Target, Protein containing DUF497: MGILGVRYFMPIEFDAVKNAINVAKHGVDFKVVDAFEWDTAVVVEDTRREYGETRLIALGYIGDRLHVLAFTIRDGNIRPISLRKANSREIRRYAEA

Starting antibody Fv, numbered sequentially along each chain: VH: QVQLVQSGAEVKKPGASVKVSCKASGYTYTILVMNWMRQAPGQGLEWMGWIFLIIGKFKYADKFQGRVTFTLDTSISTAYMELSRLRSDDTAVYYCARNRPSLGALAYWGQGTLVTVSS VL: DVVMTQSPLSLPVTLGQPASISCRSSQSLLDSRGNLLLHWYLQKPGQSPQLLIYKASNRASGVPDRFSGSGSGTDFTLKISRVEAEDVGVYYCMQSLQWPLTFGQGTKLEIK

Co-folded model of the target and the binder:
């Protein structure tokens, strides 16, 4: 699989209420995180607030479109917090990483 | 600019272990993925594996399984490769390298660390 | 594992003349987005590898336009239109389609 470049799998687990909020807000279902391209992603720690747990932000492709995934890792699972298409500033940031 | 700086050359006896560090500088991002390669004198490049610590994943090339350990300290932007039970054929220059995500290729390489294993 | 085979392994070239290096993969390097995940590196004497060409045909930043890459599926070529003294070193192809990452054996370019 050329898109992934790295052969690994980490299960996705998400809260149905948080997913519904994300769909309403961004039009993106957390299910599509299964196709997120981690091997070419840029990942940073989210330090905008104190969350009580480490939160991460990934810029990475789903299909042909760069996305921004806010998430945490718990019990070996990726837990999406929010998922949306990247804006032009984020696309430039990704290209420069 | 983006730079990977590795620890200095080492001389080891067979049976010992070596731990090579690779510090990233010039980044505004935390290091999350690092690849390790080696190159024996006069030979080609050989991939040893990668670590993607924050998502809890790593992969070692089969040849090194059981002898190599990768770790990552994101607080100081430093990756480590430890190779145990050294043999004379482990003599090589060891490289860390990171992809540039938009290119999909290993674009950032450390300067290399010569490890010499001699009796 | 994807096997990468380079030819020639030794390439003496007259200064100012063209050079061509071939790389063949044991399987297609085309990903599902249409990218060819084949890359070329130059390792100058005493240096670490440096990226020349990514995704078969794209020059990395700062790479002179006398370097060009092409290929399809399993057969790839690096060309240097006019070899300069600074081009001396070992050229490697590398695939990033799947793990393990694998390199060709290297092609040593030298001025004769």
């Amino acid at each position: 699989m050329g898109i992934l470049g790295v052969r690994y799998f980490m299960p996705i687990e998400f809260d149905a209420v948080k997913n519904a909020i994300n769909v309403a807000k961004h039009g993106v279902d957390f299910k599509v995180v299964d196709a997120f391209e981690w091997d070419t992603a840029v990942v940073v720690e989210d330090t905008r607030r104190e969350y009580g747990e480490t939160r991460l932000i990934a810029l990475g492709y789903i299909g042909d479109r760069l996305h921004v995934l806010a998430f945490t890792i718990r019990d070996g699972n990726i837990r999406p917090i929010s998922l949306r298409k990247a804006n032009s500033r984020e696309i430039r940031r990704y290209a420069e990483a | 600019q983006v730079q990977l700086v590795q620890s200095g050359a080492e001389v080891k006896k067979p049976g010992a272990s070596v731990k090579v560090s690779c510090k990233a500088s010039g980044y505004t991002y935390t290091i999350l993925v690092m690849n390790w390669m080696r190159q024996a004198p006069g030979q080609g490049l050989e991939w040893m594996g990668w670590i993607f610590l924050i998502i809890g994943k790593f992969k070692y090339a089969d040849k090194f399984q059981g002898r190599v350990t990768f770790t990552l300290d994101t607080s100081i932007s430093t990756a480590y490769m430890e190779l145990s039970r050294l043999r004379s054929d482990d003599t090589a220059v060891y490289y860390c390298a990171r992809n540039r995500p938009s290119l999909g290729a290993l674009a950032y390489w450390g300067q290399g660390t010569l490890v010499t294993v001699s009796s | 594992d994807v096997v990468m085979t380079q030819s020639p392994l030794s390439l003496p070239v007259t200064l100012g003349q063209p050079a061509s290096i071939s790389c063949r993969s044991s399987q297609s390097l085309l990903d599902s987005r249409g990218n060819l995940l084949l890359h070329w590196y130059l390792q100058k004497p005493g240096q670490s590898p440096q990226l020349l060409i990514y995704k078969a045909s794209n020059r990395a930043s700062g790479v002179p336009d006398r370097f060009s890459g092409s290929g399809s599926g399993t057969d790839f070529t690096l060309k240097i239109s006019r070899v300069e003294a600074e081009d001396v070193g070992v050229y490697y192809c590398m695939q990033s389609l799947q793990w393990p990452l694998t390199f060709g054996q290297g092609t040593k370019l030298e001025i004769k």

All structures, and whether binding rises or falls, are computed predictions that no measurement has confirmed.

## Trial 1

Q: Heavy-chain V33 has no stable target contact. What does V33F do?

A: It is predicted to be neutral, so the starting design remains the parent sequence. F33 meets target I3 and D39 and the antibody shifts, but the added contacts bring no clear gain.

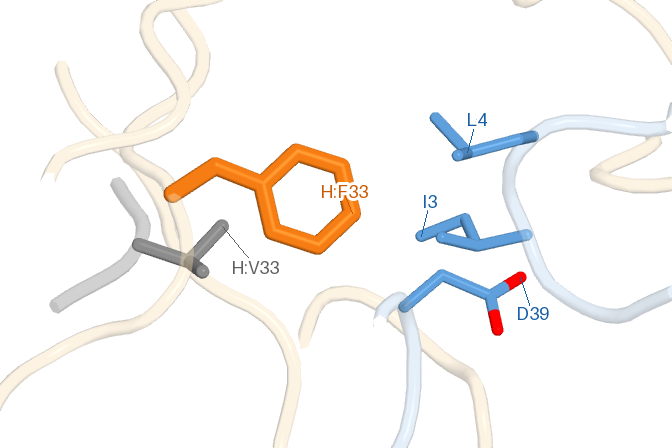
Heavy-chain V33F, with the old side chain gray, the new one orange, and target I3, L4 and D39 blue. Only one of the repeated predictions is pictured each time, with dashes for its possible hydrogen bonds; the text goes by what most predictions agree on, which may be fewer bonds.

## Trial 2

Q: Heavy-chain I54 touches target L56, and heavy-chain S102 touches target Y94 and A95. What if I54L and S102W join light-chain Q98T and W99M, at positions without stable contacts?

A: The predicted effect is negative. No reliable complex emerges, leaving the cause unclear.

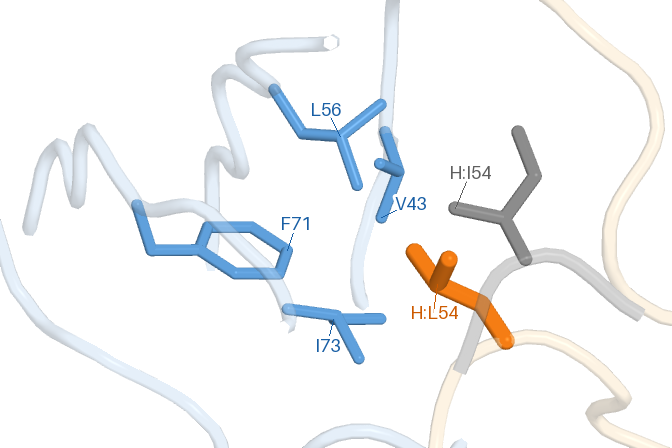
Heavy-chain I54L with target V43, L56, F71 and I73.

## Trial 3

Q: Heavy-chain P101 and S102 together cover target V42, Y94 and A95, while heavy-chain Y108 grazes target A97. How do P101N, S102L and Y108F fare with light-chain L37N, outside the contacts?

A: They are predicted to weaken binding greatly. The docking is uncertain, though losing proline may loosen CDR-H3.

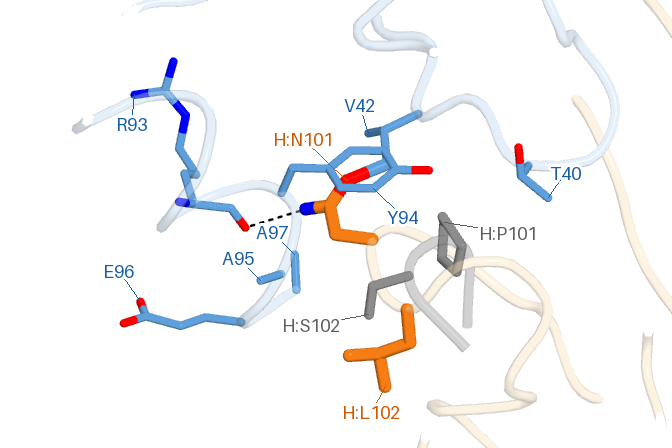
Heavy-chain P101N and S102L with target V42, Y94 and A95.

## Trial 4

Q: What about heavy-chain I54L alone, where isoleucine touches target L56?

A: The change is predicted to be neutral and is dropped. In a shifted complex, leucine meets target M10, W38, F71 and I73, apparently trading one hydrophobic contact surface for another.

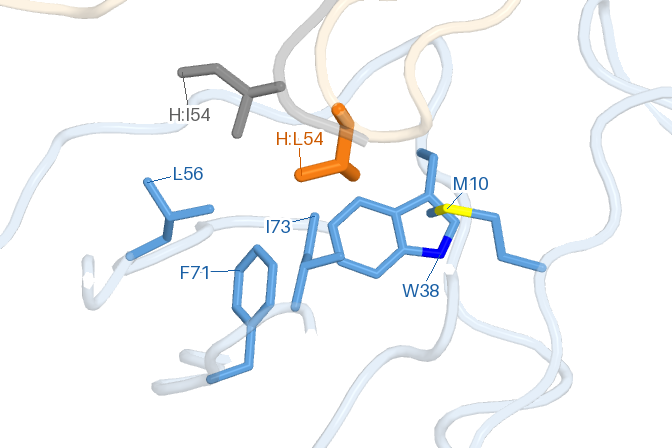
Heavy-chain I54L with target M10, W38, L56, F71 and I73.

## Trial 5

Q: Light-chain W99 makes no lasting target contact. What follows from W99Y?

A: It is predicted to boost binding and enters the parent sequence. Tyrosine hydrogen-bonds to target D39, probably through the hydroxyl that tryptophan lacks. Light-chain R33 also reaches target G63, though heavy-chain R100 loses its bond to target A95.

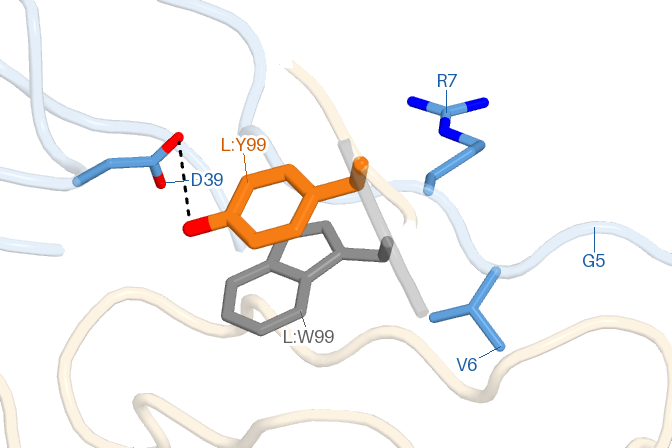
Light-chain W99Y with target R7 and D39.

## Trial 6

Q: Heavy-chain V33 and L53 lack stable contacts, while heavy-chain N99 and S102 hydrogen-bond to the target backbone at D39 and A95, respectively. What do V33F, L53E, N99M and S102A do?

A: They are predicted to strengthen binding greatly, and all enter the parent sequence. The antibody shifts, seating F33 against target Y8, M10, W38 and D39. E53 stays free, M99 grazes target D39 and T40, and A102 still touches target Y94 and A95. Burying the ring may help, but V33F was neutral in the starting design, so no single change earns the credit.

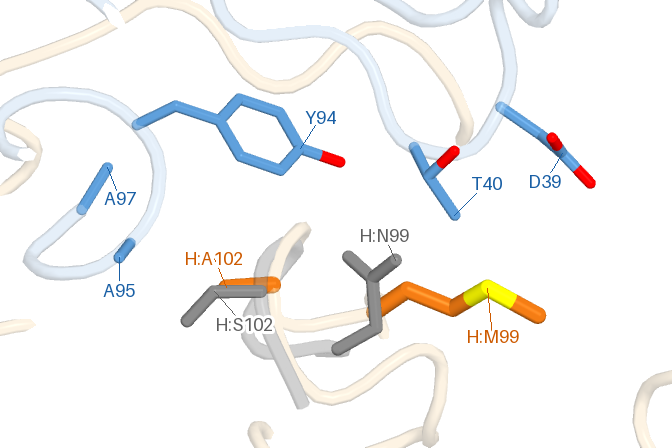
Heavy-chain S102A and N99M with target D39, T40, Y94 and A95.

## Trial 7

Q: In the heavy chain, I54 touches target L56 and I73, K57 grazes target F9 to P11, and P101 touches target T40 to V42 and Y94. What if I54L, K57E and P101L accompany light-chain L30M, outside the contacts?

A: The predicted effect is strongly negative. The antibody cannot be placed reliably; losing the closely fitted proline is one possible cause, and charge reversal another.

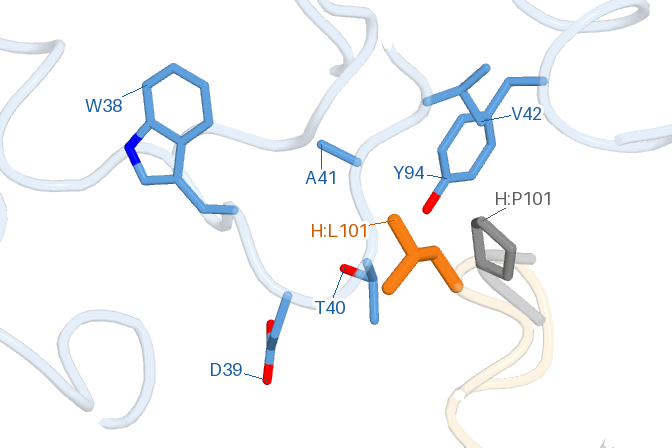
Heavy-chain P101L overlaid on the parent complex, with target T40, A41, V42 and Y94.

## Trial 8

Q: Heavy-chain F52 lies against target M10 and W38, and light-chain R33 forms a salt bridge with target E37. How do F52D and R33K fare?

A: The pair is predicted to diminish binding sharply. D52 hydrogen-bonds to target Y8 but gives up the ring's packing. K33 keeps the salt bridge but loses arginine's hydrogen bond to the target G63 backbone. Charge in a hydrophobic patch is probably costly, although either change could contribute.

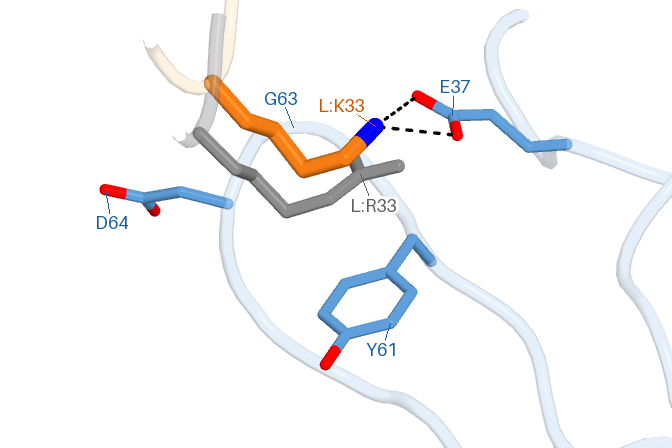
Light-chain R33K with target E37, Y61, G63 and D64.

## Trial 9

Q: Neither heavy-chain F58 nor L103 consistently touches the target. What do F58P and L103Y do?

A: They are predicted to be beneficial, and both join the parent sequence. Neither new residue makes a stable contact. Elsewhere, heavy-chain F52 gains target I78 while other contacts lapse, so the contacts offer no clear explanation.

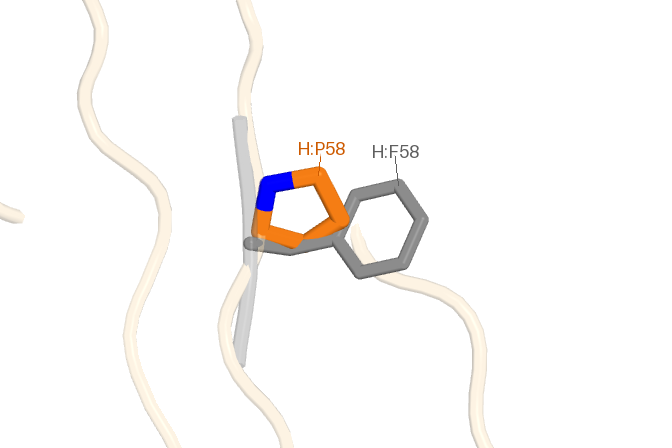
Heavy-chain F58P, with no target residue close enough to draw.

## Trial 10

Q: Heavy-chain T30 rests against target V43, and their backbones share a hydrogen bond. What does T30N do?

A: The predicted effect is neutral, so T30 stays. Asparagine keeps both interactions, probably because backbone pairing depends little on this side chain.

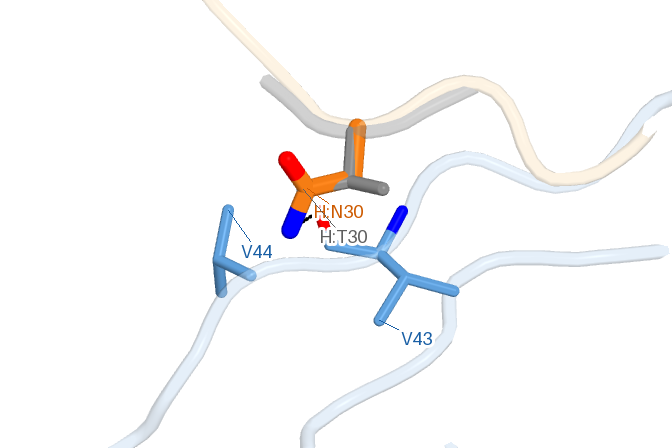
Heavy-chain T30N with target V43 and V44.

## Trial 11

Q: Heavy-chain F52 now touches target M10, W38 and I78. How does F52M fare?

A: It is predicted to weaken binding. Methionine retains only target M10, which heavy-chain W50 stops touching. A flexible chain seems to fill this space less well than a broad ring.

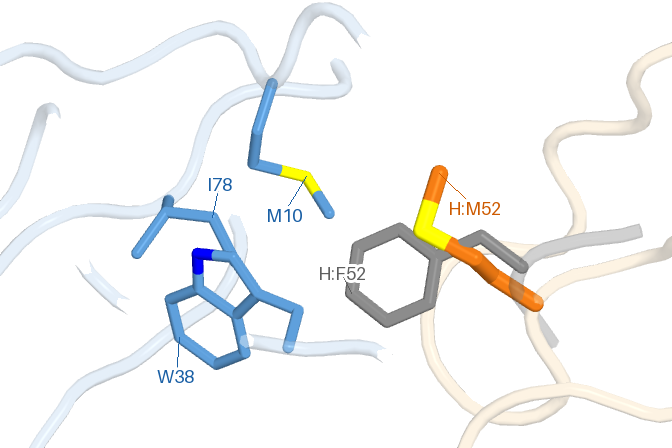
Heavy-chain F52M with target M10, W38 and I78.

## Trial 12

Q: Heavy-chain I55 touches target P11 and I73, and heavy-chain A102 bonds to the target A97 backbone. Light-chain R33 and Y99 engage target E37 and D39, respectively. What follows from I55L, A102H, R33K and Y99W?

A: The set is predicted to be highly deleterious. L55 loses target P11, H102 and K33 lose backbone bonds to target A97 and G63, and W99 only brushes target D39. Undoing trial 5 probably explains part of the loss.

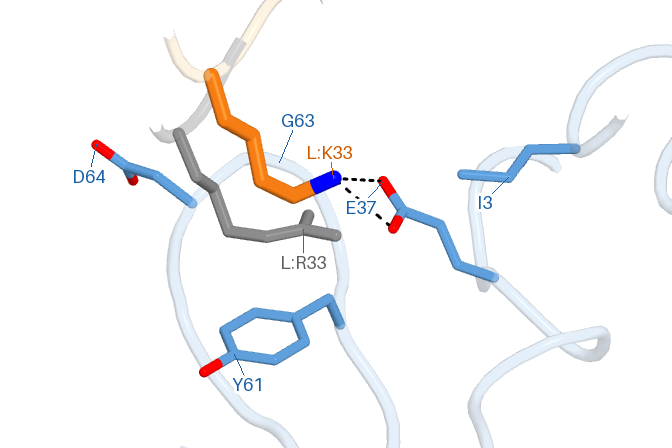
Light-chain R33K with target E37, Y61, G63 and D64.

## Trial 13

Q: Heavy-chain L32, I54 and I55 together cover target P11, W38, V43, L56 and I73, while light-chain Y99 bonds to target D39. What do L32F, I54R, I55Q and Y99H do?

A: They are predicted to diminish binding greatly. No dependable structure results, but polar replacements for the isoleucines plausibly suit this hydrophobic surface poorly.

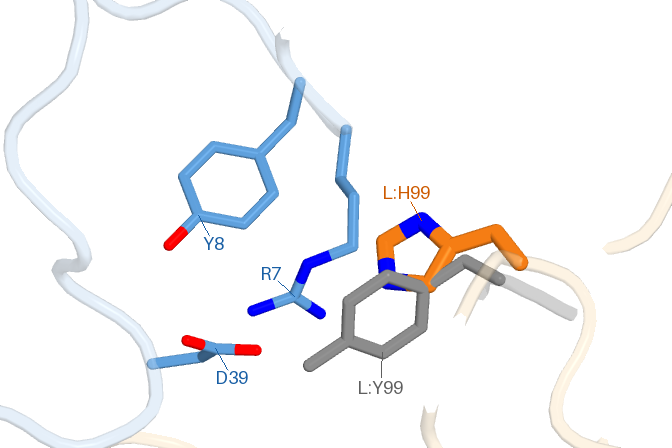
Light-chain Y99H overlaid on the parent complex, with target R7, Y8 and D39.

## Trial 14

Q: In the heavy chain, L32 touches target W38 and V43, I54 touches target L56 and I73, and M99 grazes target D39 and T40. Light-chain R33 pairs with target E37. What about L32Q, I54N, M99V and R33G?

A: A large negative effect is predicted. The antibody shifts: Q32 disengages, N54 only skims the target, and G33 forms no salt bridge, although V99 meets target M1 and T40. Lost packing and lost charge pairing may both matter.

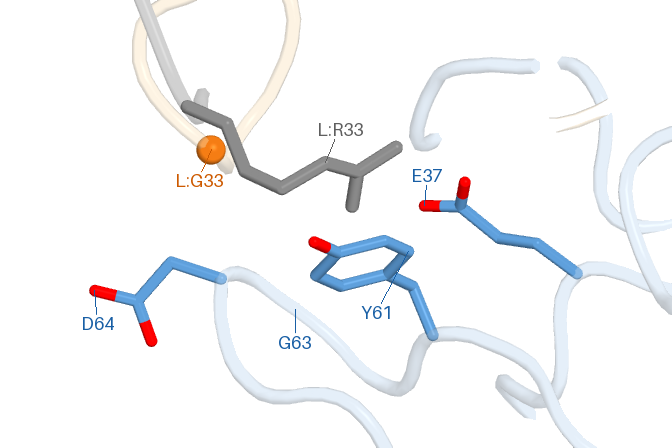
Light-chain R33G with target E37, Y61, G63 and D64.

## Trial 15

Q: In the heavy chain, I54 touches target L56 and I73, R100 grazes target E96 and A97, and G104 grazes target T40. How do I54T, R100L and G104D fare with light-chain R33G, opposite target E37?

A: They are predicted to weaken binding severely. The geometry is unresolved, but glycine cannot keep the salt bridge, which may contribute.

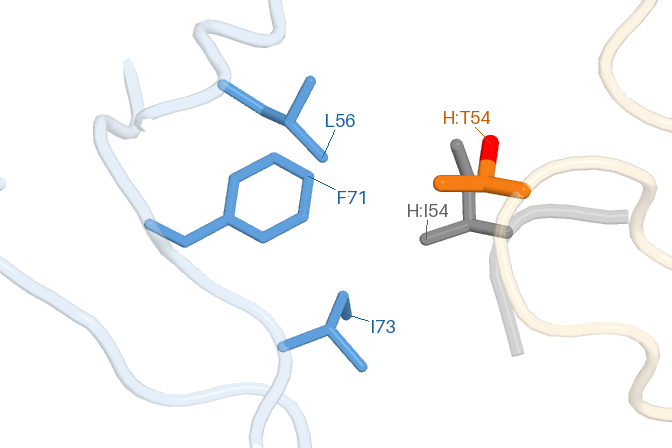
Heavy-chain I54T overlaid on the parent complex, with target L56, F71 and I73.

## Trial 16

Q: Heavy-chain F33 sits against target Y8, M10, W38 and D39. What does F33R do?

A: It is predicted to be strongly deleterious. Arginine hydrogen-bonds to the target backbone at W38 and D39, but the antibody shifts, parting heavy-chain T30 from target V43 and heavy-chain L32 from target W38. The new bonds apparently cannot replace aromatic packing.

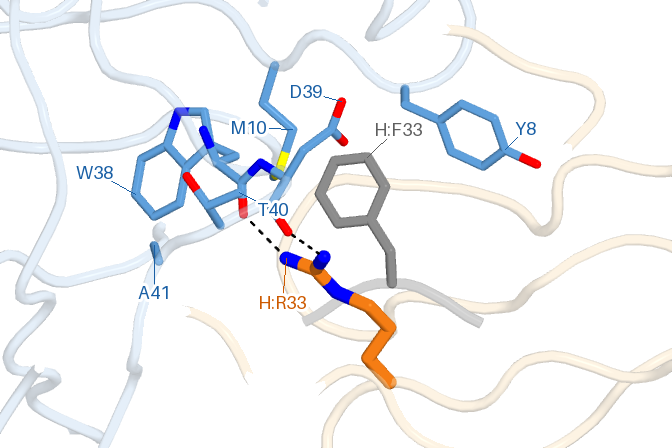
Heavy-chain F33R with target Y8, M10, W38 and D39.

## What the target wants

The best design, from trial 9, carries light-chain W99Y and heavy-chain V33F, L53E, F58P, N99M, S102A and L103Y. Together these are predicted to boost binding greatly over the start.

Final sequence: VH: QVQLVQSGAEVKKPGASVKVSCKASGYTYTILFMNWMRQAPGQGLEWMGWIFEIIGKPKYADKFQGRVTFTLDTSISTAYMELSRLRSDDTAVYYCARMRPAYGALAYWGQGTLVTVSS VL: DVVMTQSPLSLPVTLGQPASISCRSSQSLLDSRGNLLLHWYLQKPGQSPQLLIYKASNRASGVPDRFSGSGSGTDFTLKISRVEAEDVGVYYCMQSLQYPLTFGQGTKLEIK

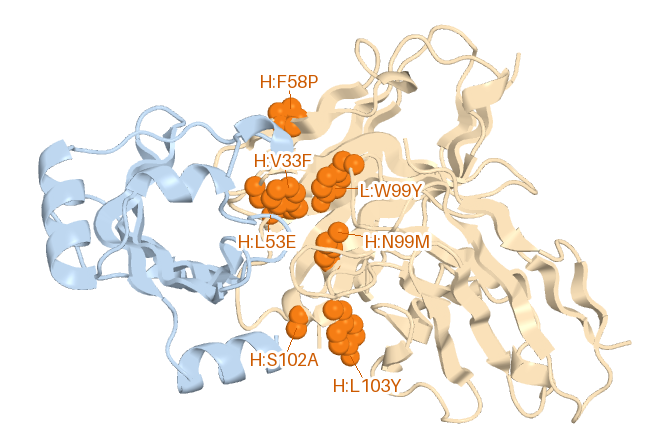
The final complex, with the target pale blue, the antibody pale orange and the changed side chains as orange spheres.

The predictions favor aromatic rings at heavy-chain 33 and 52 against target M10 and W38, and tyrosine at light-chain 99 to hydrogen-bond with target D39. Combined changes suggest, less directly, keeping aliphatic residues at heavy-chain 32, 54 and 55, proline at heavy-chain 101 beside target Y94, and arginine at light-chain 33 for target E37 and G63. Heavy-chain 30 bonds through its backbone and accepts threonine or asparagine.

The predictions disfavor replacing either phenylalanine with the flexible or charged residues tried. They also suggest avoiding polar residues against the hydrophobic surface and bulky ones at heavy-chain 102, though these appear only alongside other changes.